# Nanobody substitutions against a Streptomyces phosphopantetheine-binding protein

The target is a phosphopantetheine-binding protein from Streptomyces, possibly a single domain of it.

Target sequence: MERTRRIREMLEEQFLIEFDGELTGRSDLFKAGVIDSFGYVQLLSSIEQEFSIHLKDEDFLKNILTSLESIDAFVATKIAERDDR

Starting nanobody, numbered sequentially along the chain: QVQLVESGGGLVQAGGSLRLSCAASGRISSDMAIGWFRQAQGKEREFVATIKWSGDDTYYTNSVKGRFTISRDDATNTVYLQMNSLKPEDTAIYYCAAMDIVEGPYTGSYVLEFYWGQGTQVTVSS

The predicted pose of the binder on its target:
Amino acid sequence: MERTRRIREMLEEQFLIEFDGELTGRSDLFKAGVIDSFGYVQLLSSIEQEFSIHLKDEDFLKNILTSLESIDAFVATKIAERDDR
Amino acid sequence: QVQLVESGGGLVQAGGSLRLSCAASGRISSDMAIGWFRQAQGKEREFVATIKWSGDDTYYTNSVKGRFTISRDDATNTVYLQMNSLKPEDTAIYYCAAMDIVEGPYTGSYVLEFYWGQGTQVTVSS
């Protein structure tokens, strides 16, 4: 899937990781030590720019997106919301 | 708790410069990110720039890259936003924010602690 691939590549490049079976789409990237507070803000901002969506303050505040799968699902929701406007 | 006080806003002509300050006090962790958001009238608040409290990692939204520089002074716990080549579309209330991800109430859960300053108005006239 194009969206999922783009998000995976952003994570791999930004955090210098590979999704290779040991680290999977369900892996908790905070528990694994991959993402910290700065990285999370950077990631959400990168997602806004890559997919031309606007993330509200509450999206930054409430939804700790800890895995590739949860990030991908969140982005899909935001794109659908944008497109239904 | 973290407290943030912004200063340095004002009225400036297009092409001019301003330097915003954010003085941080209280409990500051090395993993914390400090940054700036802005809100133009009639729009939602948007991310501008962030700096990691420990180290020199910075990140900027595309519309300000090359014009804005975020920096930190550890001696005074102060974060700065140097804004150059200002444009009318930069007009907004600028908010300092501190962001920390901490363990939540359940094993393996996380909560984002988010602290906002009061905001400082930047107005760029044409």

All structures and binding effects described here are model predictions, not experimental findings.

## CDR1 and CDR3 along target S37 and F60

Design 1 changes the binder's A to Y at position 33, M to F at 99 and I to S at 101. One would expect it to bind more weakly than the starting nanobody, the incumbent. Originally, A33 sits against target S37 and F38, M99 against V41, and I101 against F30, S37 and Y40. The variant cannot be placed reliably, so crowding by the new rings and lost nonpolar contact at 101 are only possibilities.

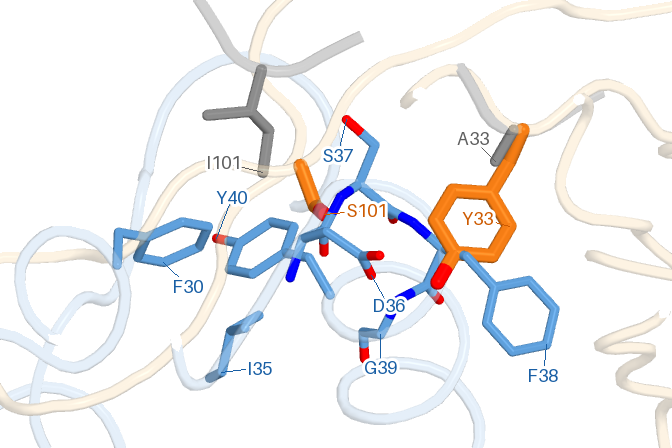
I to S at 101 and A to Y at 33, laid onto the earlier pose near target F30, S37, F38 and Y40, with old side chains gray, new ones orange and target residues blue. Here and below, any dashes link polar atoms that lie close in one sampled model; the text goes by what most predictions agree on, which may be fewer bonds.

Design 2 substitutes L to I at position 112 and F to Y at 114. By the model's reckoning it is a weaker binder than the incumbent. The original CDR3 residues cover target F60, L61 and I64. A hydroxyl may suit this nonpolar patch poorly, but no dependable pose confirms that.

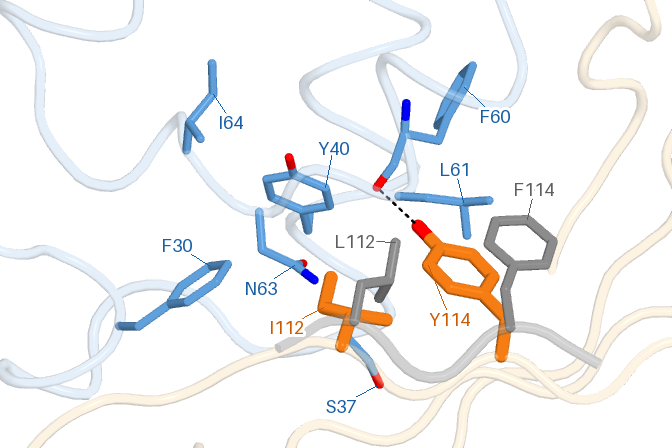
L to I at 112 and F to Y at 114, with target F60, L61 and I64.

Design 3, A to I at position 33 and L to F at 112, is predicted to grip the target less firmly. Both substitutions add bulk, beside target S37 and F38 and beside F60 and I64 respectively. The binding mode is again uncertain, and neither can be blamed alone.

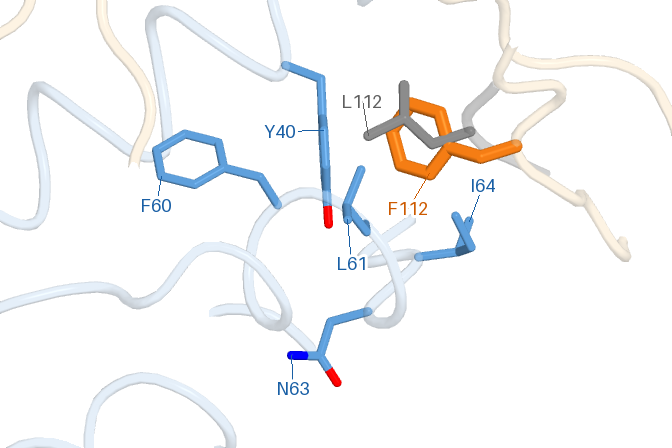
L to F at 112, with target Y40, F60 and I64.

## The loops facing target F30 and F38

Design 4, I to Q at position 51 and Y to F at 110, is expected to leave affinity roughly intact. Binder position 51 only grazes target F38 in either form. F110 keeps the contact with target F30 but loses the hydrogen bond to the K31 backbone, suggesting that the hydroxyl is dispensable here.

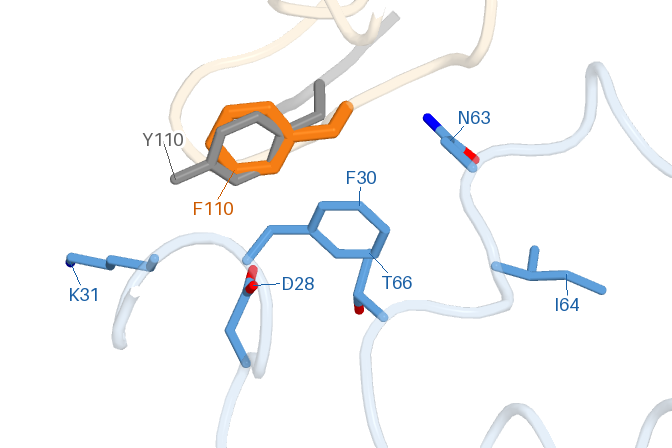
Y to F at 110, with target F30 and K31.

Design 5 makes Y to F at position 59 and I to M at 101. Per the model, affinity hardly changes. In CDR2, F59 still lies on target F38, Q42 and S45, without the hydrogen bond to S46. M101 keeps target F30 and S37 but gives up Y40 and the backbone bond to S37. Binder D31 and M99 form backbone bonds to that serine instead, perhaps compensating.

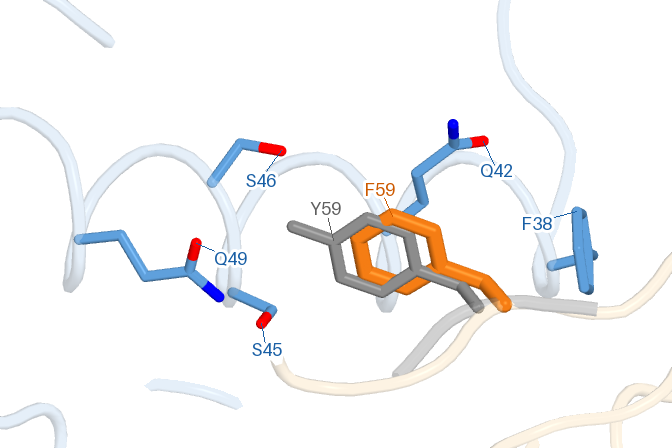
Y to F at 59, with target F38, Q42, S45 and S46.

In design 6, D to H at position 31 and D to Q at 100, predicted binding is about the same. Both positions merely brush target S37 before and after, which may explain the tolerance.

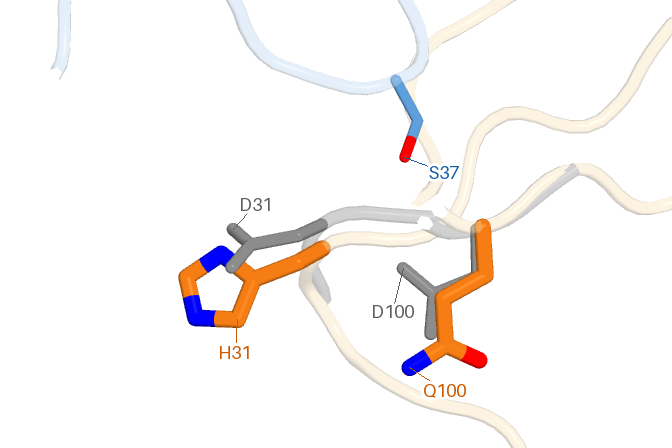
D to H at 31 and D to Q at 100, with target S37.

Design 7 carries D to K at position 57 and Y to N at 110. One would expect it to bind about as tightly as the incumbent. Binder position 57 stays against target F38 despite the charge reversal. N110 loses tyrosine's close contact with target F30 and its bond to K31, so the contacts do not explain the unchanged outcome.

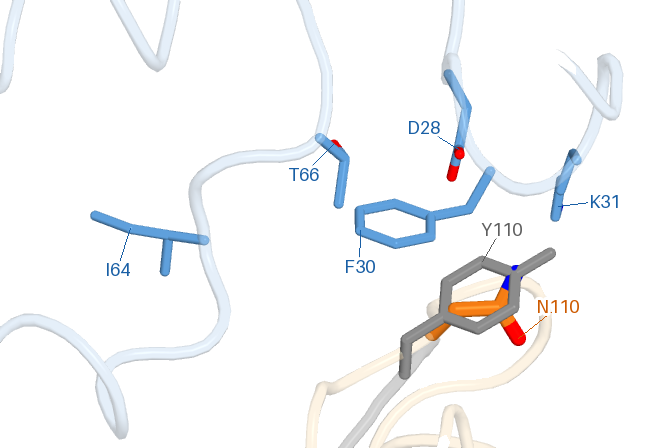
Y to N at 110, with target D28, F30 and K31.

Design 8, I to L at position 101 and Y to F at 110, is by the model's reckoning about as good a binder as the incumbent. L101 behaves much like methionine, keeping target F30 and S37 while binder D31 takes over the backbone bond. F110 rests on target F30 and K31, again suggesting no need for the hydroxyl at this stage.

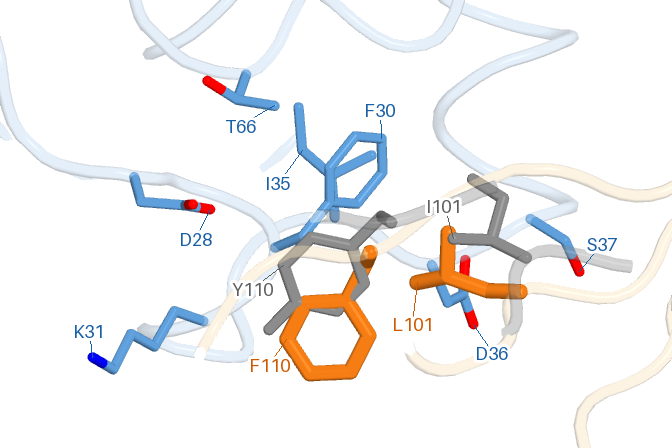
I to L at 101 and Y to F at 110, with target F30, K31 and S37.

## CDR2 and CDR3 along target D36 to Q49

Design 9, D to S at position 31 and Y to R at 59, yields a binder predicted to grip less firmly. Binder D31 makes little contact, whereas Y59 spans target F38, Q42 and S45. A flexible, charged side chain may replace that ring poorly, though the variant's pose is too uncertain to tell.

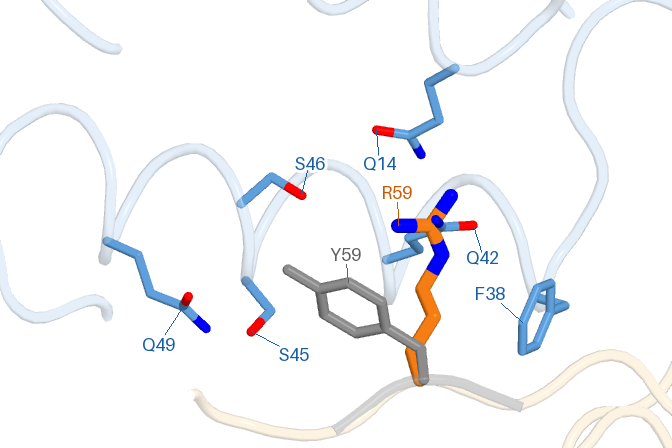
Y to R at 59, laid onto the earlier pose, with target F38, Q42, S45 and S46.

Design 10, K to R at position 52 and I to V at 101, is expected to raise affinity greatly and becomes the incumbent. R52 keeps the salt bridge to target D36 and the contact with F38. V101 keeps target F30, S37 and Y40, including the backbone bond. Elsewhere, binder D31 gains a backbone bond with F38 but approaches the like-charged D36, and Y59 loses F38 and its bond to S46. Arginine's broad charged group or valine's compactness may improve the fit, but the contacts do not account for so large a gain.

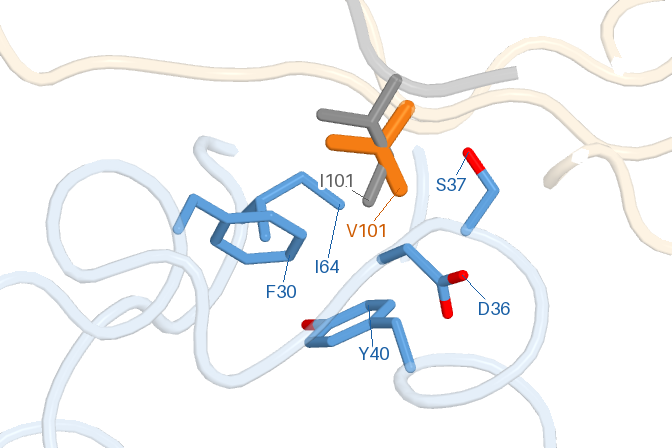
I to V at 101, with target F30, S37 and Y40.

Design 11 adds Y to H at position 59, D to L at 100 and L to F at 112. Per the model, affinity rises, and all three are carried forward. H59 regains target F38 and hydrogen-bonds to S45, whereas the incumbent's tyrosine bonds to Q49. L100 gives up a bond to target S37, while binder D31 gains one and moves away from D36. F112 adds target I64 to Y40 and F60. Wider nonpolar coverage and less charge repulsion may both contribute.

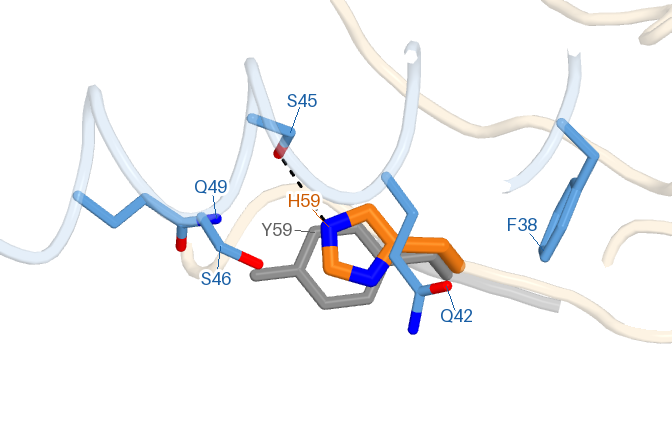
Y to H at 59, with target F38, Q42, S45 and Q49.

## CDR3 and its neighbors between target D28 and I64

In design 12, A to V at position 33 and Y to H at 110, predicted binding is much weaker. H110 retains all of tyrosine's present contacts: target F30, I64, T66 and a hydrogen bond to D28. V33 touches target S37 as well as F38, while backbone bonds from binder D31 to S37 and N62 to Q49 disappear. Added bulk at 33 may displace the binder, which would also fit designs 1 and 3.

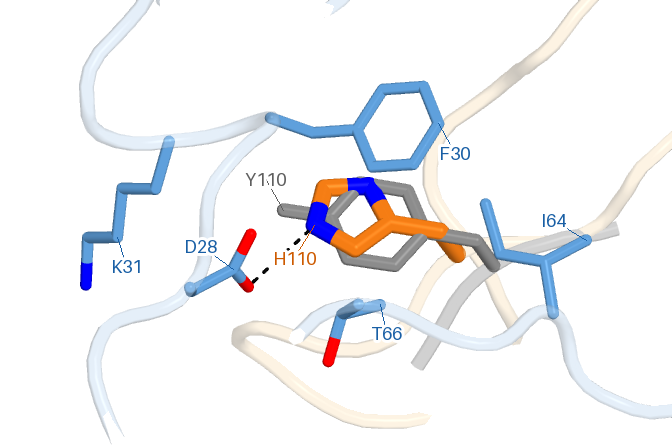
Y to H at 110, with target D28, F30, I64 and T66.

Design 13 makes D to F at position 57 and F to Y at 114. One would expect it to bind far more weakly than the incumbent. Binder F57 remains on target F38, while Y114 shifts from target F60 to L61. The same two backbone bonds vanish, and V101 leaves target Y40. As in design 2, a hydroxyl beside nonpolar residues is a plausible but unisolated cause.

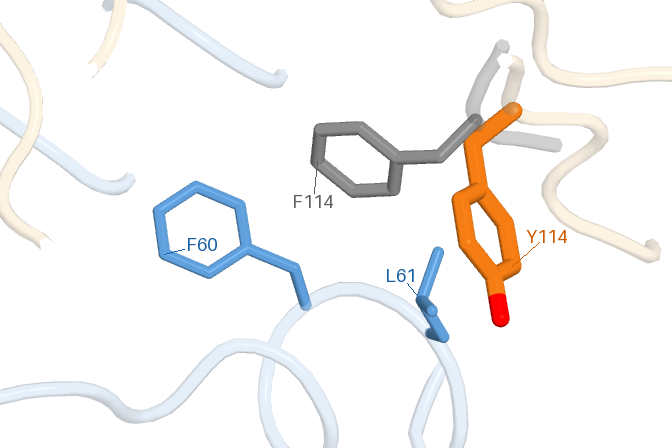
F to Y at 114, with target F60 and L61.

Design 14 combines T to G at position 50, I to F at 51 and Y to F at 110. By the model's reckoning it is a much weaker binder. G50 loses threonine's packing against target F38 and V41, F51 remains peripheral, and F110 loses target D28 and T66 while gaining K31. Since F110 was tolerated earlier, the gap at 50 is a likely contributor, although the bond to D28 may now matter too.

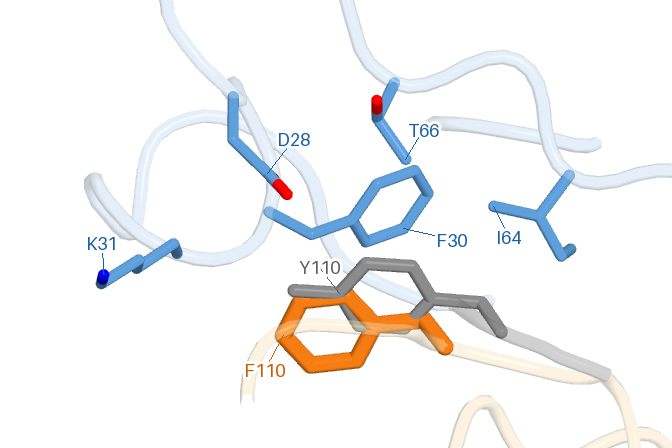
Y to F at 110, with target D28, F30, K31 and I64.

Design 15, L to Y at position 100, V to S at 101 and F to L at 112, is predicted to grip far less firmly. Y100 stays marginal. S101 loses target Y40 and the backbone bond to S37, and L112 loses target F60 and I64. Reduced nonpolar coverage is a reasonable explanation.

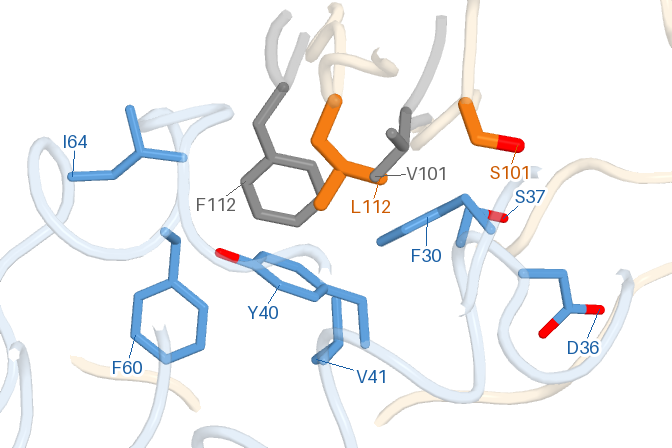
F to L at 112 and V to S at 101, with target F30, S37, Y40, F60 and I64.

Design 16, R to P at position 52, G to S at 108 and F to W at 114, is expected to lower affinity. S108 gains a hydrogen bond to target D28, and W114 covers L61 as well as F60. P52 still touches target F38 but cannot form the salt bridge to D36, a loss that may outweigh those additions.

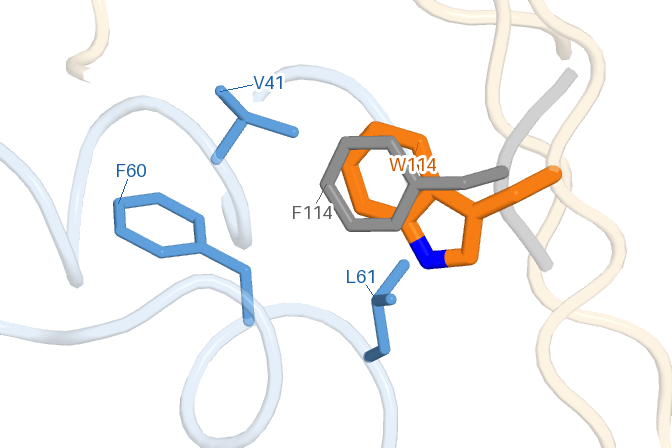
F to W at 114, with target F60 and L61.

Design 17 substitutes D to T at position 31, T to V at 58 and Y to E at 110. Per the model, affinity falls sharply. T31 loses the backbone bond to target S37, and position 58 stays peripheral. E110 trades tyrosine's broad contact for packing on target K31 and a backbone bond to N63. It also places a negative charge near target D28, which is probably unfavorable.

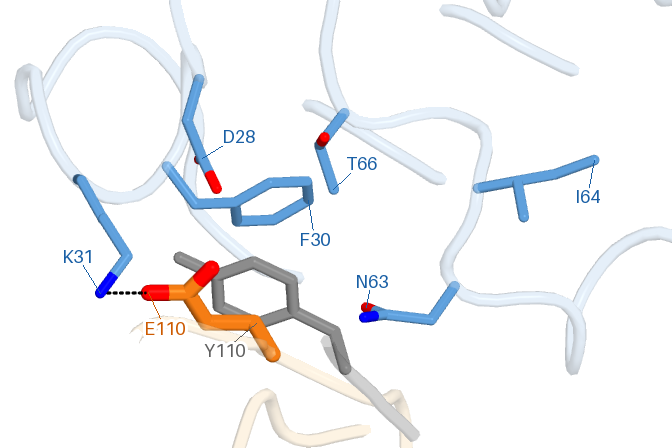
Y to E at 110, with target D28, F30, K31 and N63.

In design 18, Y to W at position 110 and F to I at 114, predicted binding is stronger, and both are retained. W110 keeps the hydrogen bond to target D28 and the contacts with F30, I64 and T66, and adds K31. Its indole offers a larger surface while still providing a donor. I114 moves from target F60 to L61, as Y114 did, but has no hydroxyl. Either substitution could supply the gain.

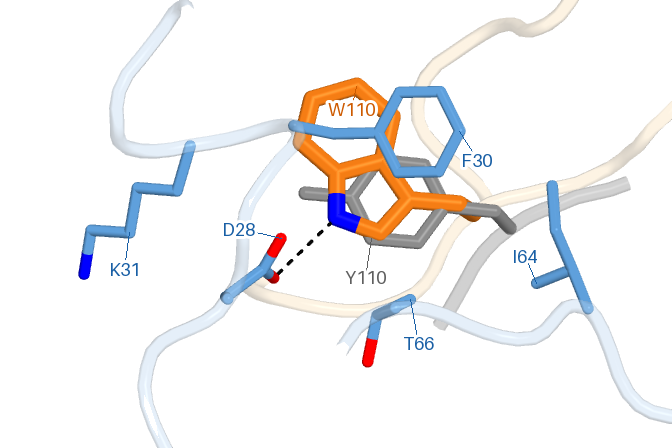
Y to W at 110, with target D28, F30, K31, I64 and T66.

## The interface as a whole

Design 18 is the best overall, with a confidently modelled interface and much stronger predicted binding than the start. It carries R52, H59, L100, V101, W110, F112 and I114.

Final sequence: QVQLVESGGGLVQAGGSLRLSCAASGRISSDMAIGWFRQAQGKEREFVATIRWSGDDTHYTNSVKGRFTISRDDATNTVYLQMNSLKPEDTAIYYCAAMLVVEGPYTGSWVFEIYWGQGTQVTVSS

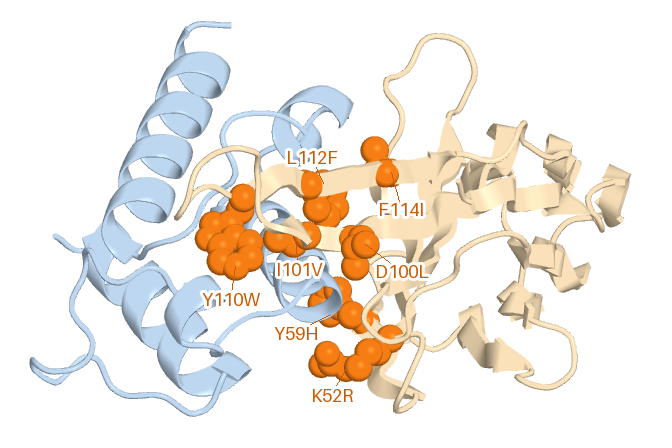
The whole final complex, with the target pale blue, the binder pale orange and side chains that differ from the start as orange spheres.

The predictions favor a CDR3 that covers the target's nonpolar surface: compact V101 on F30 and Y40, aromatic F112 across Y40, V41, F60 and I64, and aliphatic I114 on L61. At binder position 110 they favor a large ring that can donate a hydrogen bond to target D28. In CDR2, they favor a positive charge at 52 for target D36, T50 against F38 and V41, and a ring at 59, with histidine also bonding to S45. The unchanged framework adds polar links from binder E44, R45 and N62 to target H54, D57 and Q49, respectively.

The predictions disfavor designs with side chains larger than alanine at binder position 33, glycine at 50, proline at 52, arginine at 59, serine at 101, glutamate at 110 or tyrosine at 114. Because every substitution was tested alongside others, these preferences remain inferences from combinations.